The target was an HTH hxlR-type domain-containing protein.

Target sequence: MAMLSHMPRRSYDQYCAVARALDAVGERWSLLIVRELLDGPRRYTDLHADLPGVSTDILATRLKQLEGEGVVERRKLERPANAVVYQLTERGLRLRRVVDALGAWGLDDLGEPRPTDAVREHWVTGGPSVAPTG

Starting nanobody, numbered sequentially like the target: QVQLQESGGGLVQAGGSLRLSCAASGNTSSIYAYGWYRQAPGKEREFVASILTKGGAVYADSVKGRFTISRDNAKNTVYLQMNSLKPEDTAVYYCAVKDLKRGDYFSGFDYWGQGTQVTVSS

This is the structural model for those sequences.
């Protein structure tokens, strides 16, 4: 049973590029994890903090699934950090346009922040922007 | 192309107020968000507030309750009302816009103003 978390997710078994994409990244949380890795590597605890509502078990499972799909990879930082980080692979980085399309599509539903909404600056600002340099 | 012009900066005593304005011109029809950023000397640029042209506003924690972003879509203008100013608010303030035709949704802001200096003396 422990090996199930490292196996590919079951397929829709449809000869369709959209269905294949959903086989890889269609699980709950998966594309939000991709969103959080668009700007570079993150430690597990930082990822968890920016995915409010996800359990540690679910996050760990999704990360292993995304690793198995070649979307995410683990990397060990050298000292002094000596920490494991997650980052998008080259294949995973191509999901930027998918996440952007979801954001553009979802924009009409965003509305006003609700009192119960979590907010993170980078969800509003996007990735780093180069302001005019002085 | 979109051009942004900030105004309203200046010198003010702690506890005082200022209102910044930023007018967008050029191809403005697909602007969907305005933002304010600030940068103090020797520090990285810092998010202050943003507002959707058809939605609500988001604020940095350091300014919540003191600053209010608003917009006038007919004039393509965004405002930042800054109350209860502190010396820590001293910075160059930049306005910025997100444009559906220009950038990706999760990229940063697409066009930037030249900035306006705000100096808060104690």
């Amino acid at each position: 049973m422990a090996m199930l978390s490292h196996m590919p997710r079951r397929s829709y078994d449809q000869y369709c590029a959209v269905a294949r994409a959903l086989d890889a990244v269609g699980e709950r949380w998966s594309l939000l994890i991709v969103r959080e890795l668009l700007d570079g590597p993150r430690r597990y605890t930082d990822l968890h903090a920016d995915l409010p509502g996800v359990s540690t078990d679910i996050l760990a499972t999704r990360l292993k699934q995304l690793e198995g799909e070649g979307v995410v990879e683990r990397r060990k930082l050298e000292r002094p950090a000596n920490a494991v980080v997650y980052q998008l692979t080259e294949r995973g980085l191509r999901l930027r346009r998918v996440v952007d399309a979801l954001g553009a599509w979802g924009l009409d539903d965003l509305g006003e922040p609700r009192p119960t909404d979590a907010v993170r600056e980078h969800w509003v600002t996007g990735g780093p922007s180069v302001a005019p340099t002085g | 192309q979109v051009q942004l012009q900030e105004s309203g900066g200046g010198l003010v005593q702690a506890g005082g107020s200022l209102r910044l304005s930023c007018a967008a011109s050029g191809n403005t029809s697909s602007i969907y968000a305005y933002g304010w950023y600030r940068q103090a000397p020797g520090k990285e640029r810092e998010f202050v507030a943003s507002i959707l042209t058809k939605g609500g506003a988001v604020y940095a924690d350091s300014v919540k309750g003191r600053f209010t972003i608003s917009r006038d879509n007919a004039k393509n203008t965004v405002y930042l009302q800054m109350n209860s100013l502190k010396p820590e608010d001293t910075a160059v303030y930049y306005c910025a816009v997100k444009d559906l035709k220009r950038g990706d949704y999760f990229s940063g802001f697409d066009y930037w103003g030249q900035g306006t200096q705000v100096t808060v003396s104690s």

Every structure here was computed, as was every verdict on whether a change strengthened, weakened or preserved binding; nothing was measured.

The first step made the K98H variant of the starting design, and it was predicted to be the weaker binder. The binder's Lys98, in CDR3, had only grazed the target's Val124 and Thr125. With histidine there, the complex could not be modelled reliably, which such faint contacts did not explain. Lysine stayed.

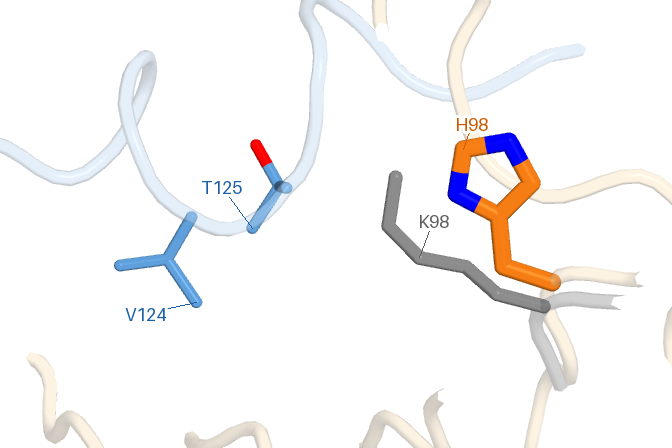
K98H beside the target's Val124 and Thr125, with the old side chain gray, the new one orange and target residues blue. The close-ups each come from a single predicted structure, whose polar contacts are dashed; a bond that most other predictions lack is treated as absent in the text.

A variant combining L52Y in CDR2 with F106W in CDR3 was expected to bind more tightly than the starting design. Tyr52 kept leucine's contacts with the target's Leu107 and Leu110 and added Val124. Phe106 had rested against the target's Arg35, Val99 and Asp100. The larger Trp106 lay against Arg35, Leu38, His122, Trp123, Thr125 and Gly126, and hydrogen-bonded to Asp39, as a phenylalanine ring cannot. The binder's Ser107 and Gly108 also gained backbone hydrogen bonds with the target's Thr125. This step could not divide the credit between the changes, and both were carried forward.

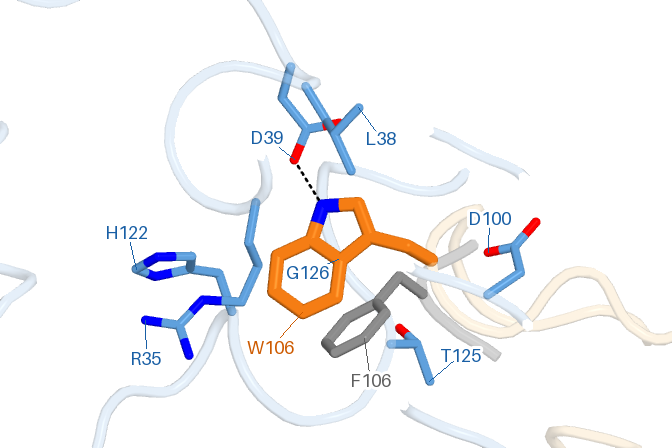
F106W among the target's Arg35, Leu38, Asp39, Asp100, His122, Thr125 and Gly126.

Compared with the best design so far, the binder carrying G103R and Y105K in CDR3 showed a large loss of predicted affinity. Its Gly103 had merely brushed the target's Asp100. Tyr105, however, had packed against the target's Asp100, Gly103 and Leu107 and hydrogen-bonded to the backbone of Trp123 and Val124. The variant had no dependable binding pose. Losing the ring was a plausible cause, though the arginine may have contributed, and neither change was kept.

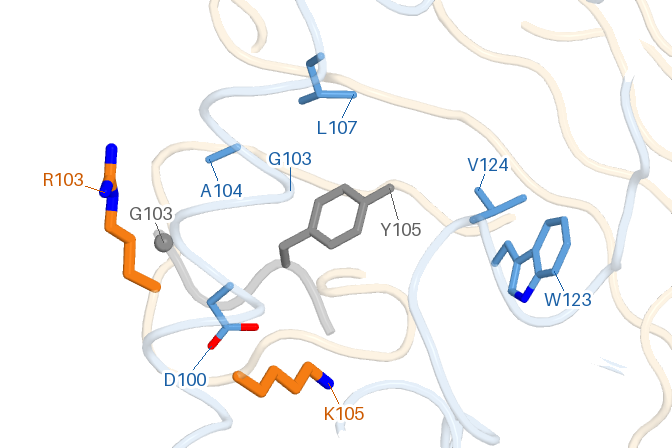
Y105K and G103R laid onto the earlier pose, with the target's Asp100, Gly103, Ala104, Leu107, Trp123 and Val124.

Together, G103S and S107R appeared to impair binding in the model. Ser103 remained as marginal as glycine. Arg107 traded serine's backbone hydrogen bond with the target's Thr125 for one with Gly126, and brought its positive charge close to the target's Arg96. Repulsion may have outweighed new hydrogen bonds elsewhere, but neither change was tested alone. Both were dropped.

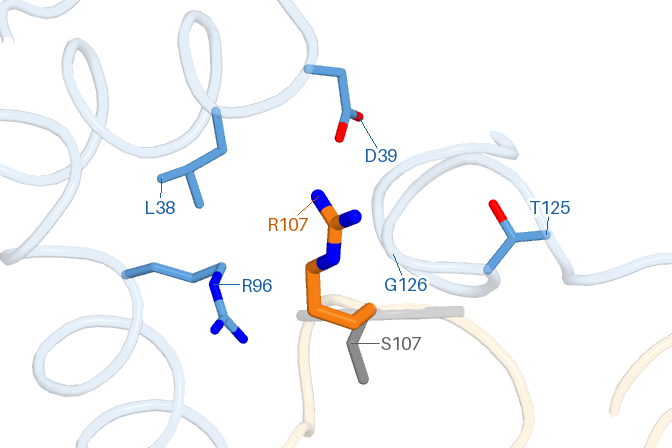
S107R near the target's Leu38, Asp39, Arg96, Thr125 and Gly126.

With W106N and F109Y, predicted binding deteriorated sharply relative to the best design so far. The binder's Trp106 had made extensive contacts, while Phe109 had leaned on the target's Thr125. No convincing complex emerged. Asparagine was probably too small to replace the tryptophan, although the added hydroxyl at 109 could not be cleared of blame. The pair was discarded.

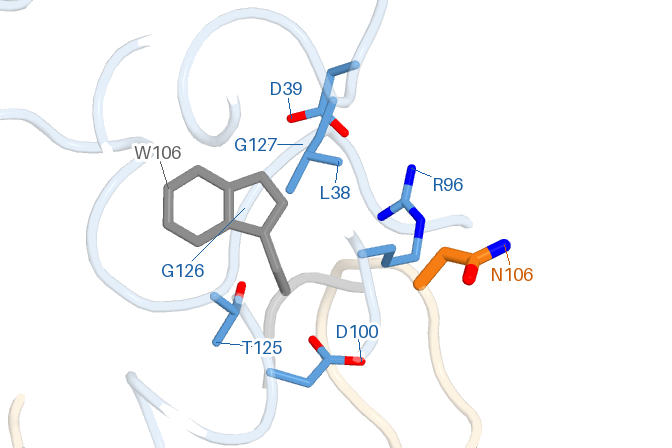
W106N laid onto the earlier pose, with the target's Leu38, Asp39, Arg96, Asp100, Thr125, Gly126 and Gly127.

For K101S, the computed verdict was an improvement. Neither lysine nor serine at this CDR3 position touched the target consistently, but the binder's neighbouring Leu100 now reached the target's Leu107. The benefit was presumably indirect, perhaps through the way the loop settled. Ser101 joined the best design so far.

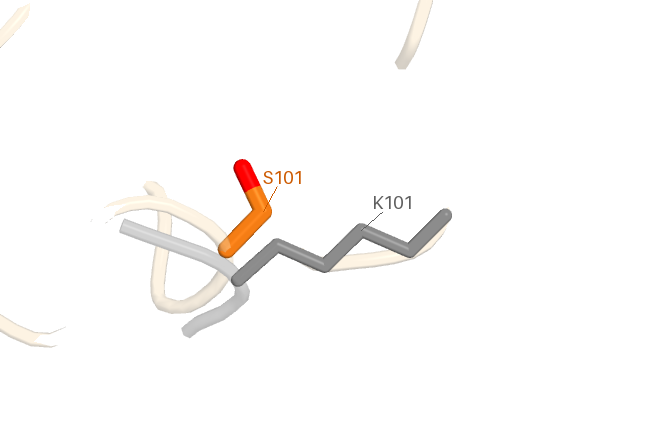
K101S, with no target residue close enough to be drawn.

The G103K variant, built from that design, was modelled as the weaker binder. Like glycine, lysine scarcely met the target's Asp100 and formed no salt bridge. The binder's Leu100 lost the target's Leu107, and Trp106 lost its hydrogen bond to Asp39. Glycine, which was retained, may have allowed a loop shape that side chains disfavored, consistent with both earlier variants at this position.

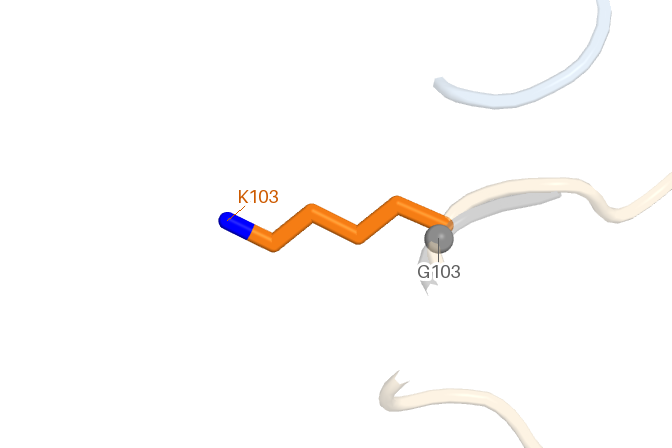
G103K, with no target residue within drawing range.

The S50H variant was predicted to bind less tightly than the best design so far. In CDR2, histidine preserved serine's contact with the target's Val124 and added Glu121, while the binder's framework Arg45 lost the target's Val130. The bulkier ring may have shifted the fit, though the contacts gave no clear reason. Serine stayed.

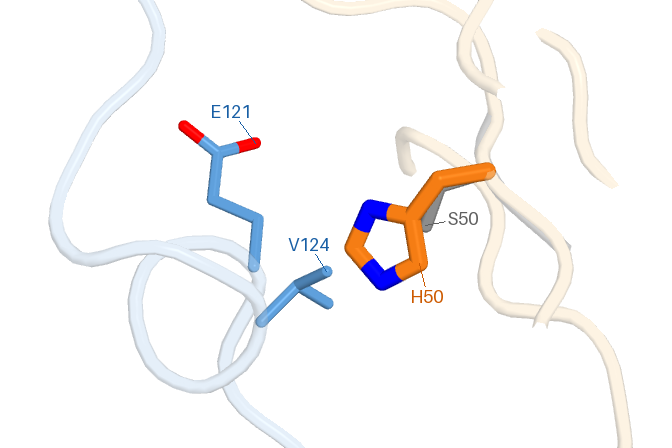
S50H beside the target's Glu121 and Val124.

Against the best design so far, the binder carrying G56E suffered a steep fall in predicted affinity. Its Gly56, in CDR2, had just skimmed the target's loop at Gly111, Glu112 and Pro113. With glutamate, no reliable pose was found. Crowding, backbone strain or repulsion from Glu112 could each have been responsible, and the change was rejected.

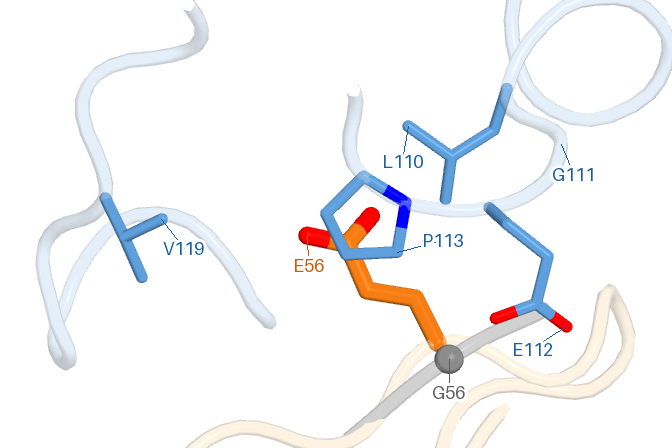
G56E laid onto the earlier pose, with the target's Leu110, Gly111, Glu112, Pro113 and Val119.

A33L appeared to leave computed binding about the same. In CDR1, leucine turned alanine's glancing contact with the target's Val124 into real packing. Yet the binder's Ser50 lost that same valine, and Trp106 lost its bond to the target's Asp39. Gains and losses seemed to cancel, so alanine remained.

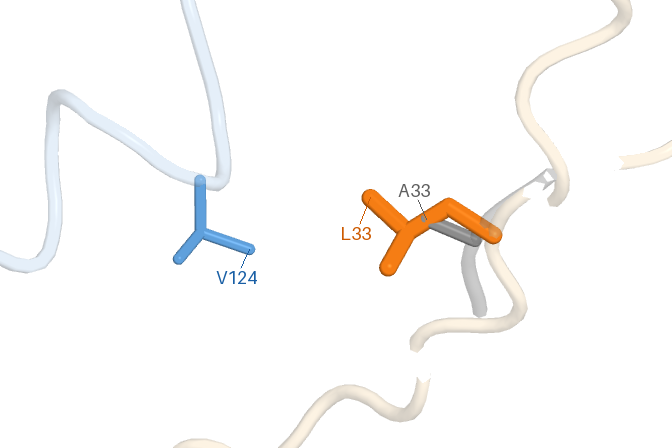
A33L beside the target's Val124.

With G56Y, predicted binding fell far below that of the best design so far, and no trustworthy pose was obtained. Since neutral tyrosine fared as badly as glutamate, charge alone was an unlikely explanation. The binder probably needed glycine's small size or backbone freedom beside the target's Gly111 to Pro113, and Gly56 was kept.

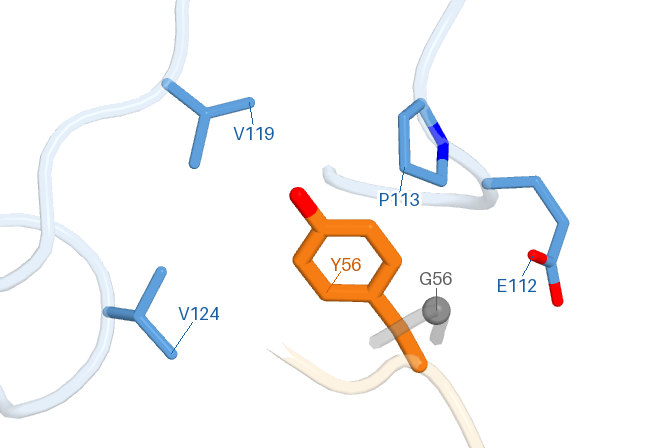
G56Y with the target's Glu112, Pro113, Val119 and Val124.

For the reversion Y52L, the computed verdict was weaker binding. The binder's tyrosine had spanned the target's Leu107, Leu110 and Val124, whereas leucine now reached only Leu110. This isolated one of the earlier paired changes and suggested that the broad ring mattered on this hydrophobic patch. Tyr52 was retained.

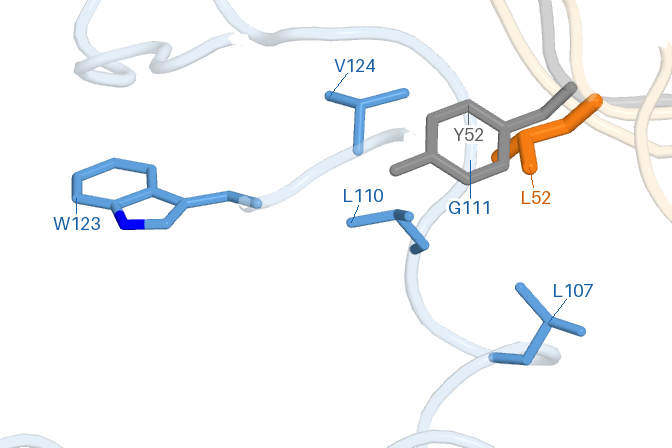
Y52L among the target's Leu107, Leu110, Gly111, Trp123 and Val124.

The Y32F variant, made from the best design so far, was predicted to be the stronger binder. In CDR1, phenylalanine kept tyrosine's contact with the target's Leu107 and added Thr125, while the binder's Tyr37 gained the target's Ser129. Removing the hydroxyl may have let the ring settle without burying an unpaired polar group. The change was carried forward.

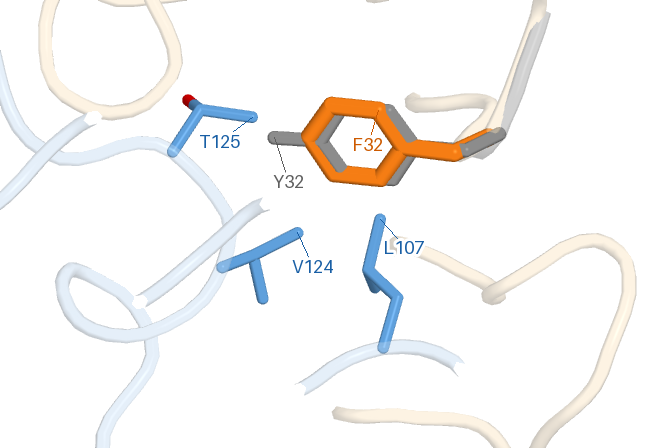
Y32F beside the target's Leu107, Val124 and Thr125.

The Y52E variant was expected to bind far less tightly than this new best design. Glutamate held on to the target's Leu110 but lost Leu107 and Val124. It shared leucine's reduced coverage and also put a charge against nonpolar side chains, which probably explained the heavier penalty. Tyrosine again stayed.

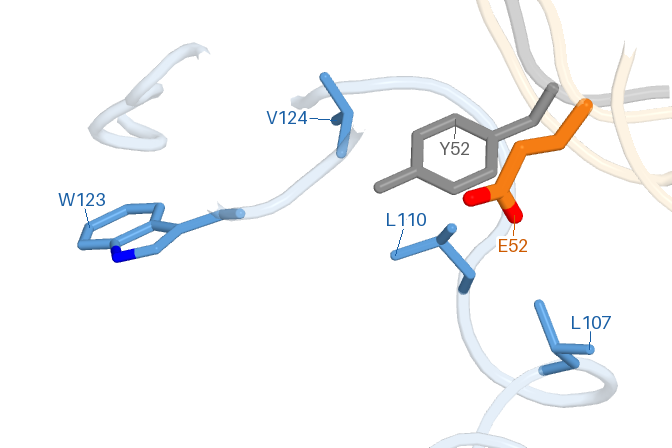
Y52E among the target's Leu107, Leu110, Trp123 and Val124.

In comparison with the best design so far, the binder carrying A57P showed essentially no change in predicted affinity. Neither residue at this CDR2 position made lasting contact with the target. The binder's Tyr105 gained a backbone hydrogen bond to the target's Thr125, while Phe32 lost touch with it. Proline was tolerated but not adopted.

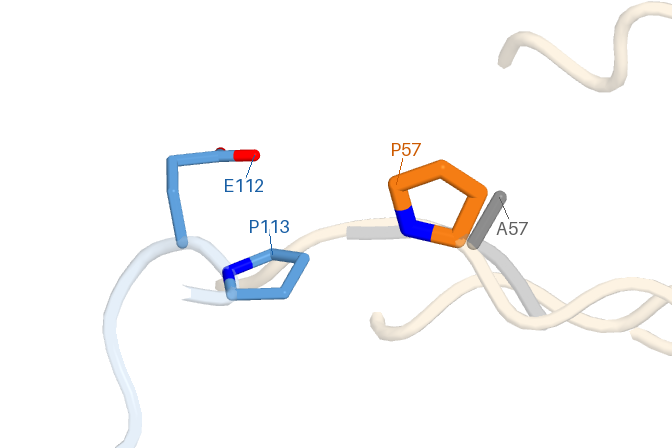
A57P near the target's Glu112 and Pro113.

The best design overall carried Y32F, L52Y, K101S and F106W. It had a confidently modelled interface and was predicted to bind far better than the starting nanobody.

Final sequence: QVQLQESGGGLVQAGGSLRLSCAASGNTSSIFAYGWYRQAPGKEREFVASIYTKGGAVYADSVKGRFTISRDNAKNTVYLQMNSLKPEDTAVYYCAVKDLSRGDYWSGFDYWGQGTQVTVSS

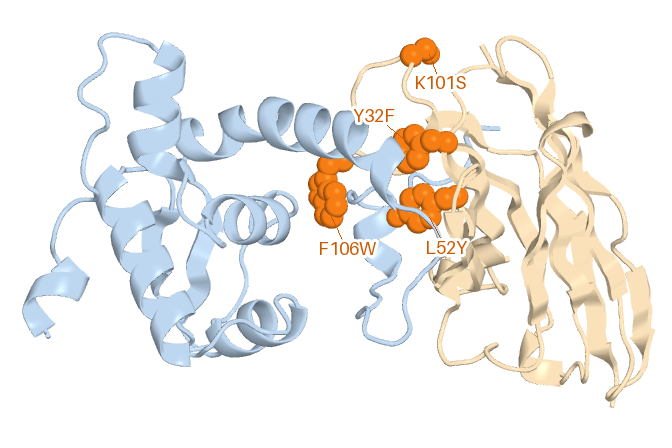
The final complex, with the target pale blue, the binder pale orange and the side chains that differ from the start as orange spheres.

The predictions favored a binder that covered the target's Leu107, Leu110, Val124 and Thr125 with large, largely nonpolar side chains: Phe32 and Tyr52, supported by Leu100, Tyr105 and Phe109. The favored designs placed Trp106 among the target's Arg35, Leu38, His122 and Trp123, with a hydrogen bond to Asp39, although its contribution was never isolated. The binder's Ser107 and Gly108 paired with the target's backbone at Thr125 and Gly126.

Elsewhere in the binder, the models preferred glycine at 56 and 103, serine at 50 and 101, and lysine over histidine at 98. They disfavored a smaller or acidic residue at 52 and, on the less certain evidence of paired changes, losing the rings at 105 or 106 or setting a positive charge beside the target's Arg96.